Researcher: Which surface of the target does this nanobody cover? The target is an ankyrin repeat domain-containing protein from Enterobacteriaceae, possibly just one domain of it.

Target: MTPANDVLSKQISELAYKGQWEPLLNVLENYPSFINAASEKGYTPLHQAAWHGAKRPVIGKLLRMGADKTLATYNKLQTPLDIALEKNR

Starting nanobody: QVQLQESGGGLVQAGGSLRLSCAASGRTFSLFGVGWFRQAPGKEREFVATVSRNGGSTVYADFVKGRFTLSRDNAKNMVYLQMNSLKPEDTAVYYCGAGNAFAGATSTYYYGYWGQGTQVTVSS

The two are predicted to dock like this:
Amino acid sequence: MTPANDVLSKQISELAYKGQWEPLLNVLENYPSFINAASEKGYTPLHQAAWHGAKRPVIGKLLRMGADKTLATYNKLQTPLDIALEKNR
Amino acid sequence: QVQLQESGGGLVQAGGSLRLSCAASGRTFSLFGVGWFRQAPGKEREFVATVSRNGGSTVYADFVKGRFTLSRDNAKNMVYLQMNSLKPEDTAVYYCGAGNAFAGATSTYYYGYWGQGTQVTVSS
Repeated sequence: MTPANDVLSKQISELAYKGQWEPLLNVLENYPSFINAASEKGYTPLHQAAWHGAKRPVIGKLLRMGADKTLATYNKLQTPLDIALEKNR
Repeated sequence: QVQLQESGGGLVQAGGSLRLSCAASGRTFSLFGVGWFRQAPGKEREFVATVSRNGGSTVYADFVKGRFTLSRDNAKNMVYLQMNSLKPEDTAVYYCGAGNAFAGATSTYYYGYWGQGTQVTVSS
């Protein structure tokens, strides 16, 4: 049974969308290959952290776990940095 | 925007080879990984292979490993799927998709752009 990959990716995307960093980081520690799992619109956890203005310890942990700061969202083609700049973060 | 177009499909006898191409337009092609999926009548799209945006990481489905080779040429905005030793069960419409794919990105969920598909038919 491998629908767990899609279920897990949706769970990770939901936690990141809601800015729930401790539960998100706990899931990612158990499933580190999902650090760049993107939503259907191309948002990774790092994109959501940029949108929410997450604190440096959260951003640092995501980067240390392998978050790819160069990925772009599908609609606006934004990197996490582009989002942070747009939100004045 | 990324627009994708598959080509290279056709009719081939079992044991034969085909080379599928995924051509992309737009400057964002190099920002995304590209995956190949296939769909036989009455079935869901199934993962075939994916390659990272810089070409450094390639993953194949177990059923095609050793027979298919995936490569990408970012200078030409092209991804190629070389399909050798084709079997009748490889008959399907083949789609390329582009998105923020990673090594576990083996479902259509991870791909935001799709081509129209190219038919591959393998006769016995």

Modeller: It covers a helical patch, including target N5, D6, S9 and K10, and loop residues around target S33 to G42 and T70 to L77. The nanobody's third binding loop, CDR3, supplies most contacts, while CDR1 and CDR2 meet that last stretch. Numbering is sequential along each chain, not an antibody scheme. Structures and the effects of replacements are all computed predictions, not measurements.

Researcher: Binder G99, in CDR3, only grazes target Y74. Does G99→E leave binding unchanged?

Modeller: No, predicted binding goes down, so the starting design remains the incumbent, our best so far. The mutant has no reliable placement on the target. Glycine has no side chain, and there may be no room here for a long, charged one.

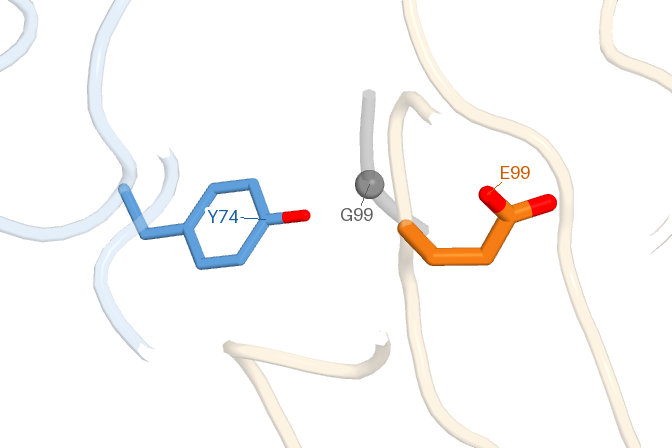
G99→E beside target Y74, with the old side chain gray, the new one orange and target residues blue. The close-ups each come from a single predicted structure, whose polar contacts are dashed; the description keeps to bonds found in a majority of the models.

Researcher: In CDR3, F102 rests against target S33, F34 and A37, Y109 against target D6, S9, K10, S39 and E40, and Y111 brushes target Y74. Does F102→Y + Y109→D + Y111→F make it bind better?

Modeller: No, it is predicted to bind worse, and the incumbent stays. The new contacts are uncertain. Aspartate would replace a broad ring with a negative charge near target D6 and E40, a plausible penalty, but the three replacements cannot be judged separately.

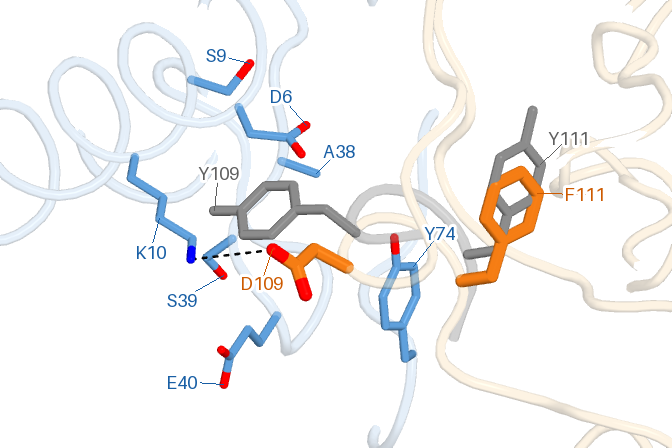
Y109→D and Y111→F with target D6, S9, K10, A38, S39, E40 and Y74.

Researcher: Take Y109→E alone, replacing the ring that lies between the target's helix and its S39 and E40. Is it affinity-enhancing, affinity-reducing or neutral?

Modeller: Affinity-reducing, in the prediction, and it is dropped. No dependable bound arrangement emerges. Both mutants with an acid here fare worse, which fits lost aromatic packing, repulsion from target D6 and E40, or both.

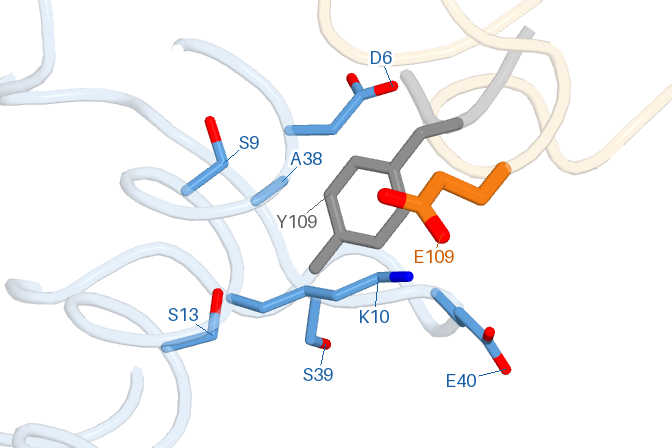
Y109→E with target D6, S9, K10, S13, A38, S39 and E40.

Researcher: Binder G104, in CDR3, makes only glancing contact with target N5. What is the effect of G104→T?

Modeller: Negative, as modelled, so glycine stays. The threonine cannot be located with confidence, and so faint an original contact explains little. Perhaps the loop needs a backbone turn that glycine adopts easily and a branched residue resists.

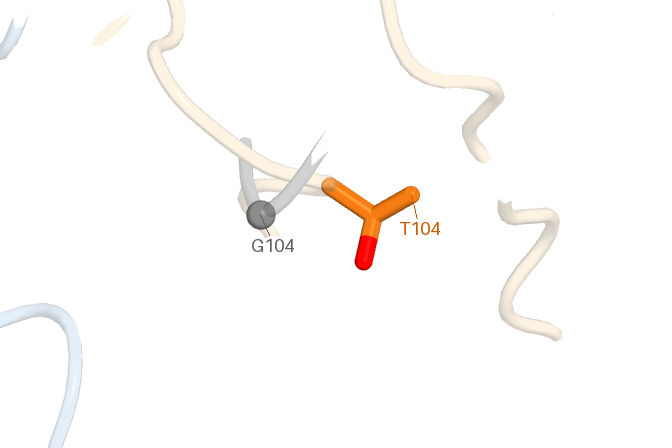
G104→T, with no target residue near enough to be drawn.

Researcher: Binder Y110, also in CDR3, lies against target S9 and hydrogen-bonds to it and to the backbone of target N5. Its own backbone bonds to target Y74. Is binding gained or reduced with Y110→M?

Modeller: Neither; predicted binding is about the same, and the incumbent keeps tyrosine. Methionine loses the bonds to target N5 and S9, but packs against target S9, F34 and A37 and retains the backbone bond to Y74. Elsewhere, binder F102 picks up target N36, and binder S107 picks up target D6. The added packing may offset the lost hydrogen bonds.

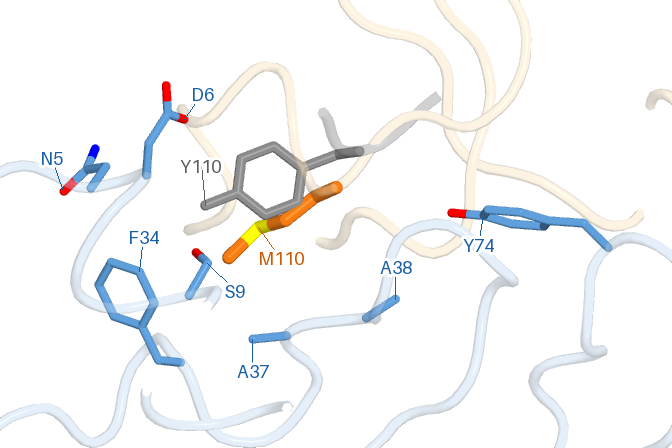
Y110→M with target N5, D6, S9, F34, A37, A38 and Y74.

Researcher: In CDR1, F32 nestles against target A72, Y74 and L77. Does F32→L make this a weaker binder?

Modeller: Yes, it is expected to be weaker and is not kept. Its position on the target is unresolved. Leucine is still hydrophobic, so the patch probably needs the reach or flat face of the ring as well.

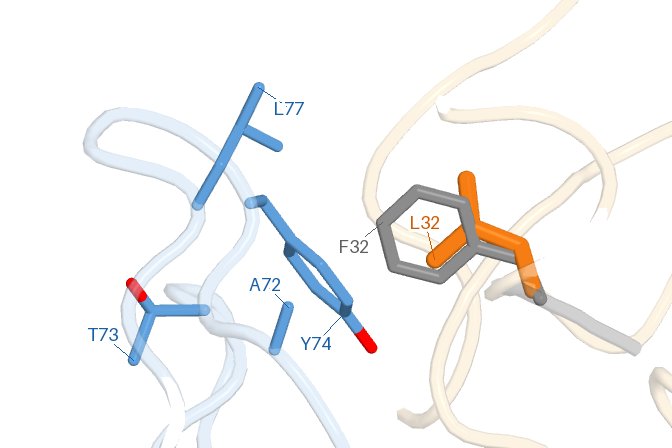
F32→L with target A72, T73, Y74 and L77.

Researcher: Return to binder Y110, with its bonds to target N5, S9 and Y74. Does Y110→W leave binding unchanged?

Modeller: No, computed binding goes down, and tyrosine stays. There is no trustworthy structure to inspect. Since flexible methionine is tolerated, losing the hydroxyl is unlikely to be the whole cause; tryptophan's rigid double ring may be too bulky.

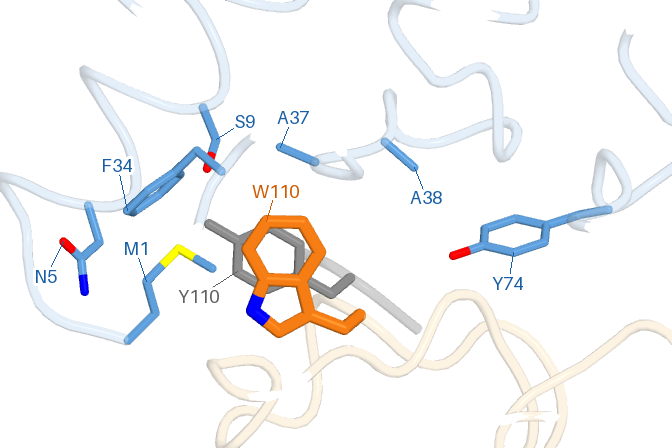
Y110→W with target M1, N5, S9, F34, A37, A38 and Y74.

Researcher: Binder G112, in CDR3, just skims target Y74. Does G112→F improve binding?

Modeller: No, the prediction is worse binding, and the incumbent holds. The mutant finds no convincing fit. A large ring may crowd the target's loops or reshape CDR3 beside binder Y113, which packs and hydrogen-bonds with target Y74.

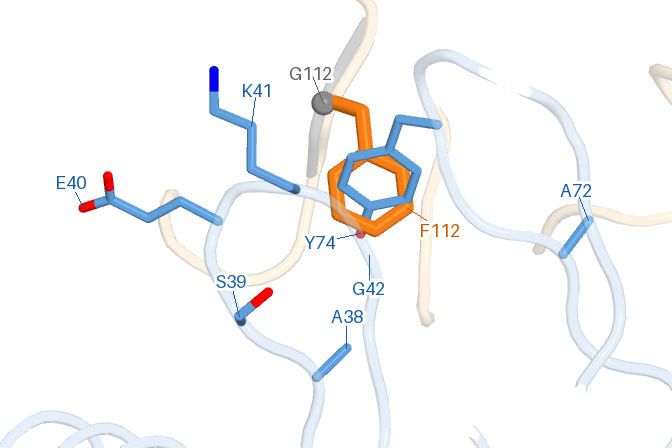
G112→F laid onto the earlier design's pose, with target A38, S39, E40, K41, G42, A72 and Y74.

Researcher: In CDR2, R53 lies along target T70 and hydrogen-bonds to its side chain and backbone. How would you classify R53→Q?

Modeller: As affinity-reducing in the model, so arginine is retained. Glutamine's contacts cannot be assigned. It can donate hydrogen bonds, but it is shorter and uncharged, suggesting that reach or positive charge matters here.

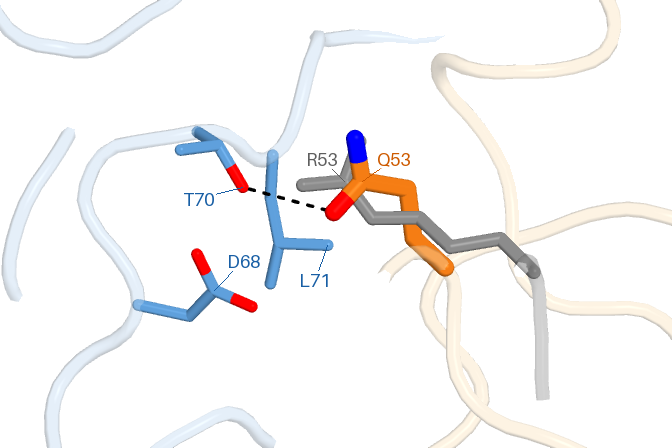
R53→Q with target D68, T70 and L71.

Researcher: Binder T28, in CDR1, leans on target L77, while S30 in CDR1 and G56 in CDR2 have no consistent target contact. What is the effect of T28→G + S30→R + G56→D?

Modeller: Positive, by prediction. This mutant becomes the incumbent, and all three replacements carry forward. G28 only brushes target L77, and neither R30 nor D56 steadily engages the target, so their contacts do not explain the gain. Loop shape or electrostatics might, but no single replacement can take the credit.

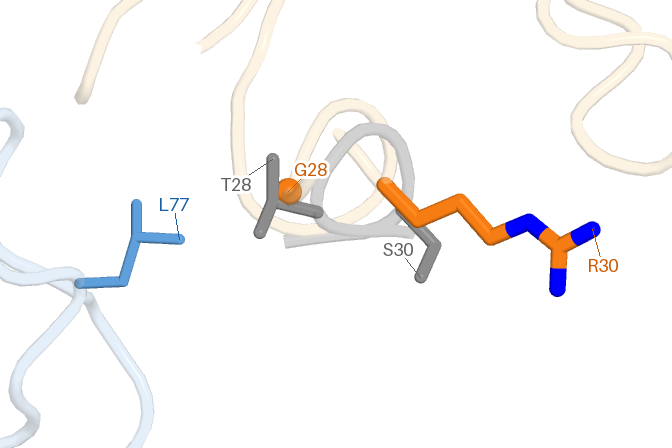
T28→G and S30→R with target L77.

Researcher: In this incumbent, F32 contacts target Y74 and L77, R53 has a salt bridge to target D68 and a hydrogen bond to target T70, and F102 contacts target F34 and A37. Is binding gained or reduced with F32→Y + R53→Y + F102→V?

Modeller: Greatly reduced, according to the prediction, and none is kept. The complex is too uncertain to read. The mutant adds a hydroxyl at a hydrophobic contact, removes a positive charge and shrinks a packing residue; any of these could contribute.

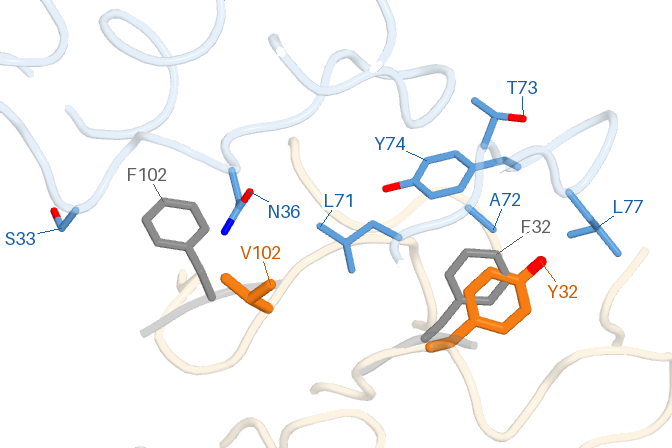
F32→Y and F102→V laid onto the earlier design's pose, with target S33, N36, L71, A72, T73, Y74 and L77.

Researcher: Does R53→Y alone, replacing the partner of target D68 and T70, make a weaker binder?

Modeller: Yes, a far weaker one as modelled, so the incumbent stands. Tyrosine's placement is unclear, but it cannot supply the salt bridge. With glutamine also losing, a long, positive side chain looks important. This replacement suffices for a large loss, though that does not show that F32→Y or F102→V is harmless.

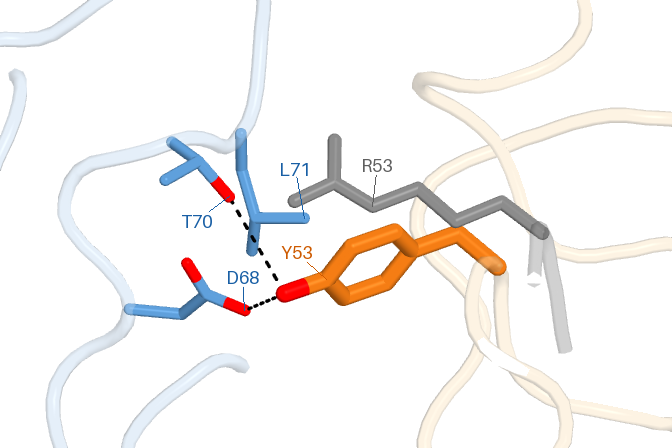
R53→Y with target D68, T70 and L71.

Researcher: On the current incumbent, where F32 sits against target Y74 and L77, does F32→L leave binding unchanged?

Modeller: No, predicted binding falls sharply, and phenylalanine stays. Again no credible complex forms in the model. Leucine loses in both backgrounds, strengthening the inference that this patch prefers an aromatic ring.

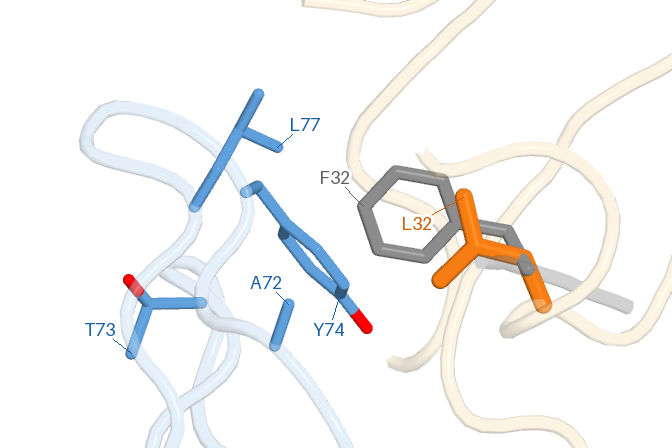
F32→L with target A72, T73, Y74 and L77.

Researcher: Its CDR1 neighbour G33 has no sustained contact with the target. Does G33→A make the nanobody bind better?

Modeller: Yes, predicted binding rises by a large margin, and this mutant becomes the incumbent. A33 has no sustained target contact either, so the benefit appears indirect. Its methyl group may fill a small space within the nanobody or restrict the backbone, steadying F32 against the target.

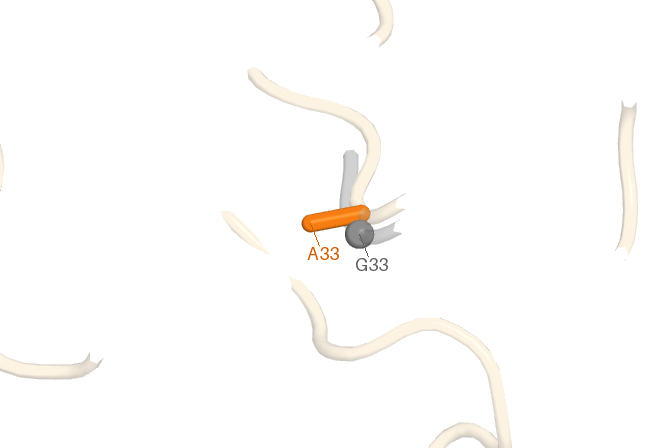
G33→A, with no target residue close enough to be drawn.

Researcher: With A33 in place, R27 in CDR1 rests on target L77. Classify R27→K by its effect on affinity.

Modeller: Neutral: computed binding is about the same, and the incumbent keeps arginine. Lysine scarcely reaches target L77, which suggests that this particular contact contributes little.

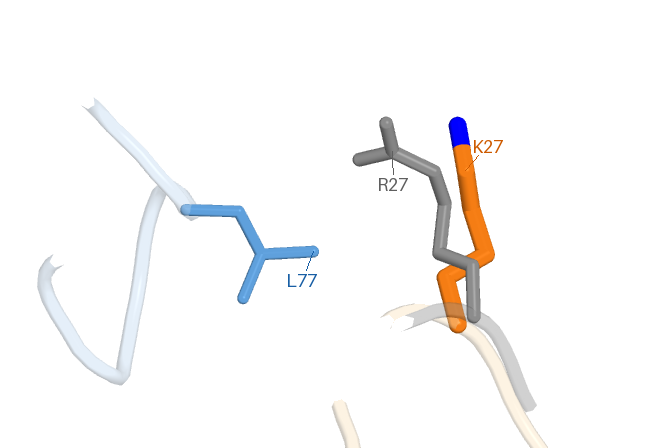
R27→K with target L77.

Researcher: Binder N100, in CDR3, hydrogen-bonds to the backbones of target G42 and A72, fits against target L71 and Y74, and bonds to Y74 through its own backbone. What is the effect of N100→R?

Modeller: Negative, and strongly so in the prediction; asparagine stays. No reliable contacts can be given for arginine. The compact amide bridges two target loops, and a much longer, charged side chain probably cannot fit that space or reproduce those bonds.

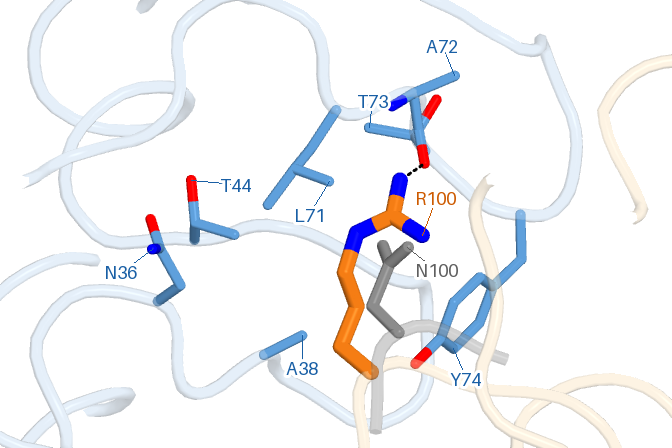
N100→R with target N36, A38, T44, L71, A72, T73 and Y74.

Researcher: Which design comes out best overall?

Modeller: The one carrying T28→G + S30→R + G33→A + G56→D. It is predicted to bind far better than the start, with moderate confidence in its modelled interface.

Final nanobody: QVQLQESGGGLVQAGGSLRLSCAASGRGFRLFAVGWFRQAPGKEREFVATVSRNGDSTVYADFVKGRFTLSRDNAKNMVYLQMNSLKPEDTAVYYCGAGNAFAGATSTYYYGYWGQGTQVTVSS

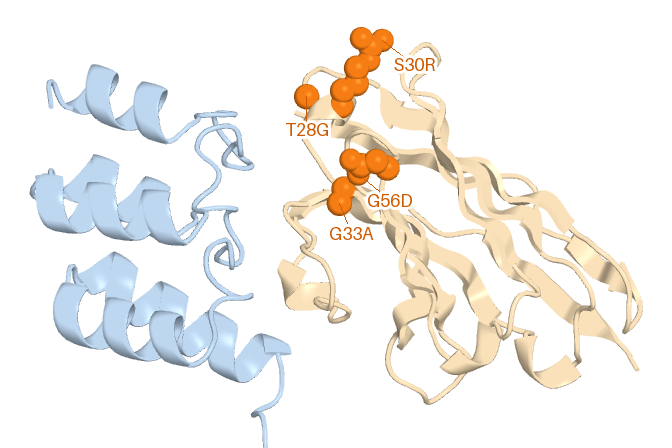
The whole final complex, with the target pale blue, the binder pale orange and side chains that differ from the start as orange spheres.

Researcher: What does this target want from a binder?

Modeller: The predictions favor keeping the main contacts: a compact amide at binder N100 between target G42 and A72, a phenyl ring at F32 against target Y74 and L77, and a long, positive side chain at R53 for target D68 and T70. Along the target's helix they favor tyrosine at binder position 109, while 110 accepts tyrosine or methionine. Binder F102 covers target F34 and A37, and binder Y113 holds target Y74, although neither is tested alone. Binder position 27 takes arginine or lysine.

They disfavor acids at binder 109, tryptophan at 110, leucine at 32, glutamine or tyrosine at 53, arginine at 100, and the larger residues tried at CDR3 glycines 99, 104 and 112. The predicted gains come from positions with little or no direct contact: alanine at 33, and G28, R30 and D56 as a set. The favored binder preserves CDR3 and the main contact side chains while adjusting the CDR1 and CDR2 residues around them.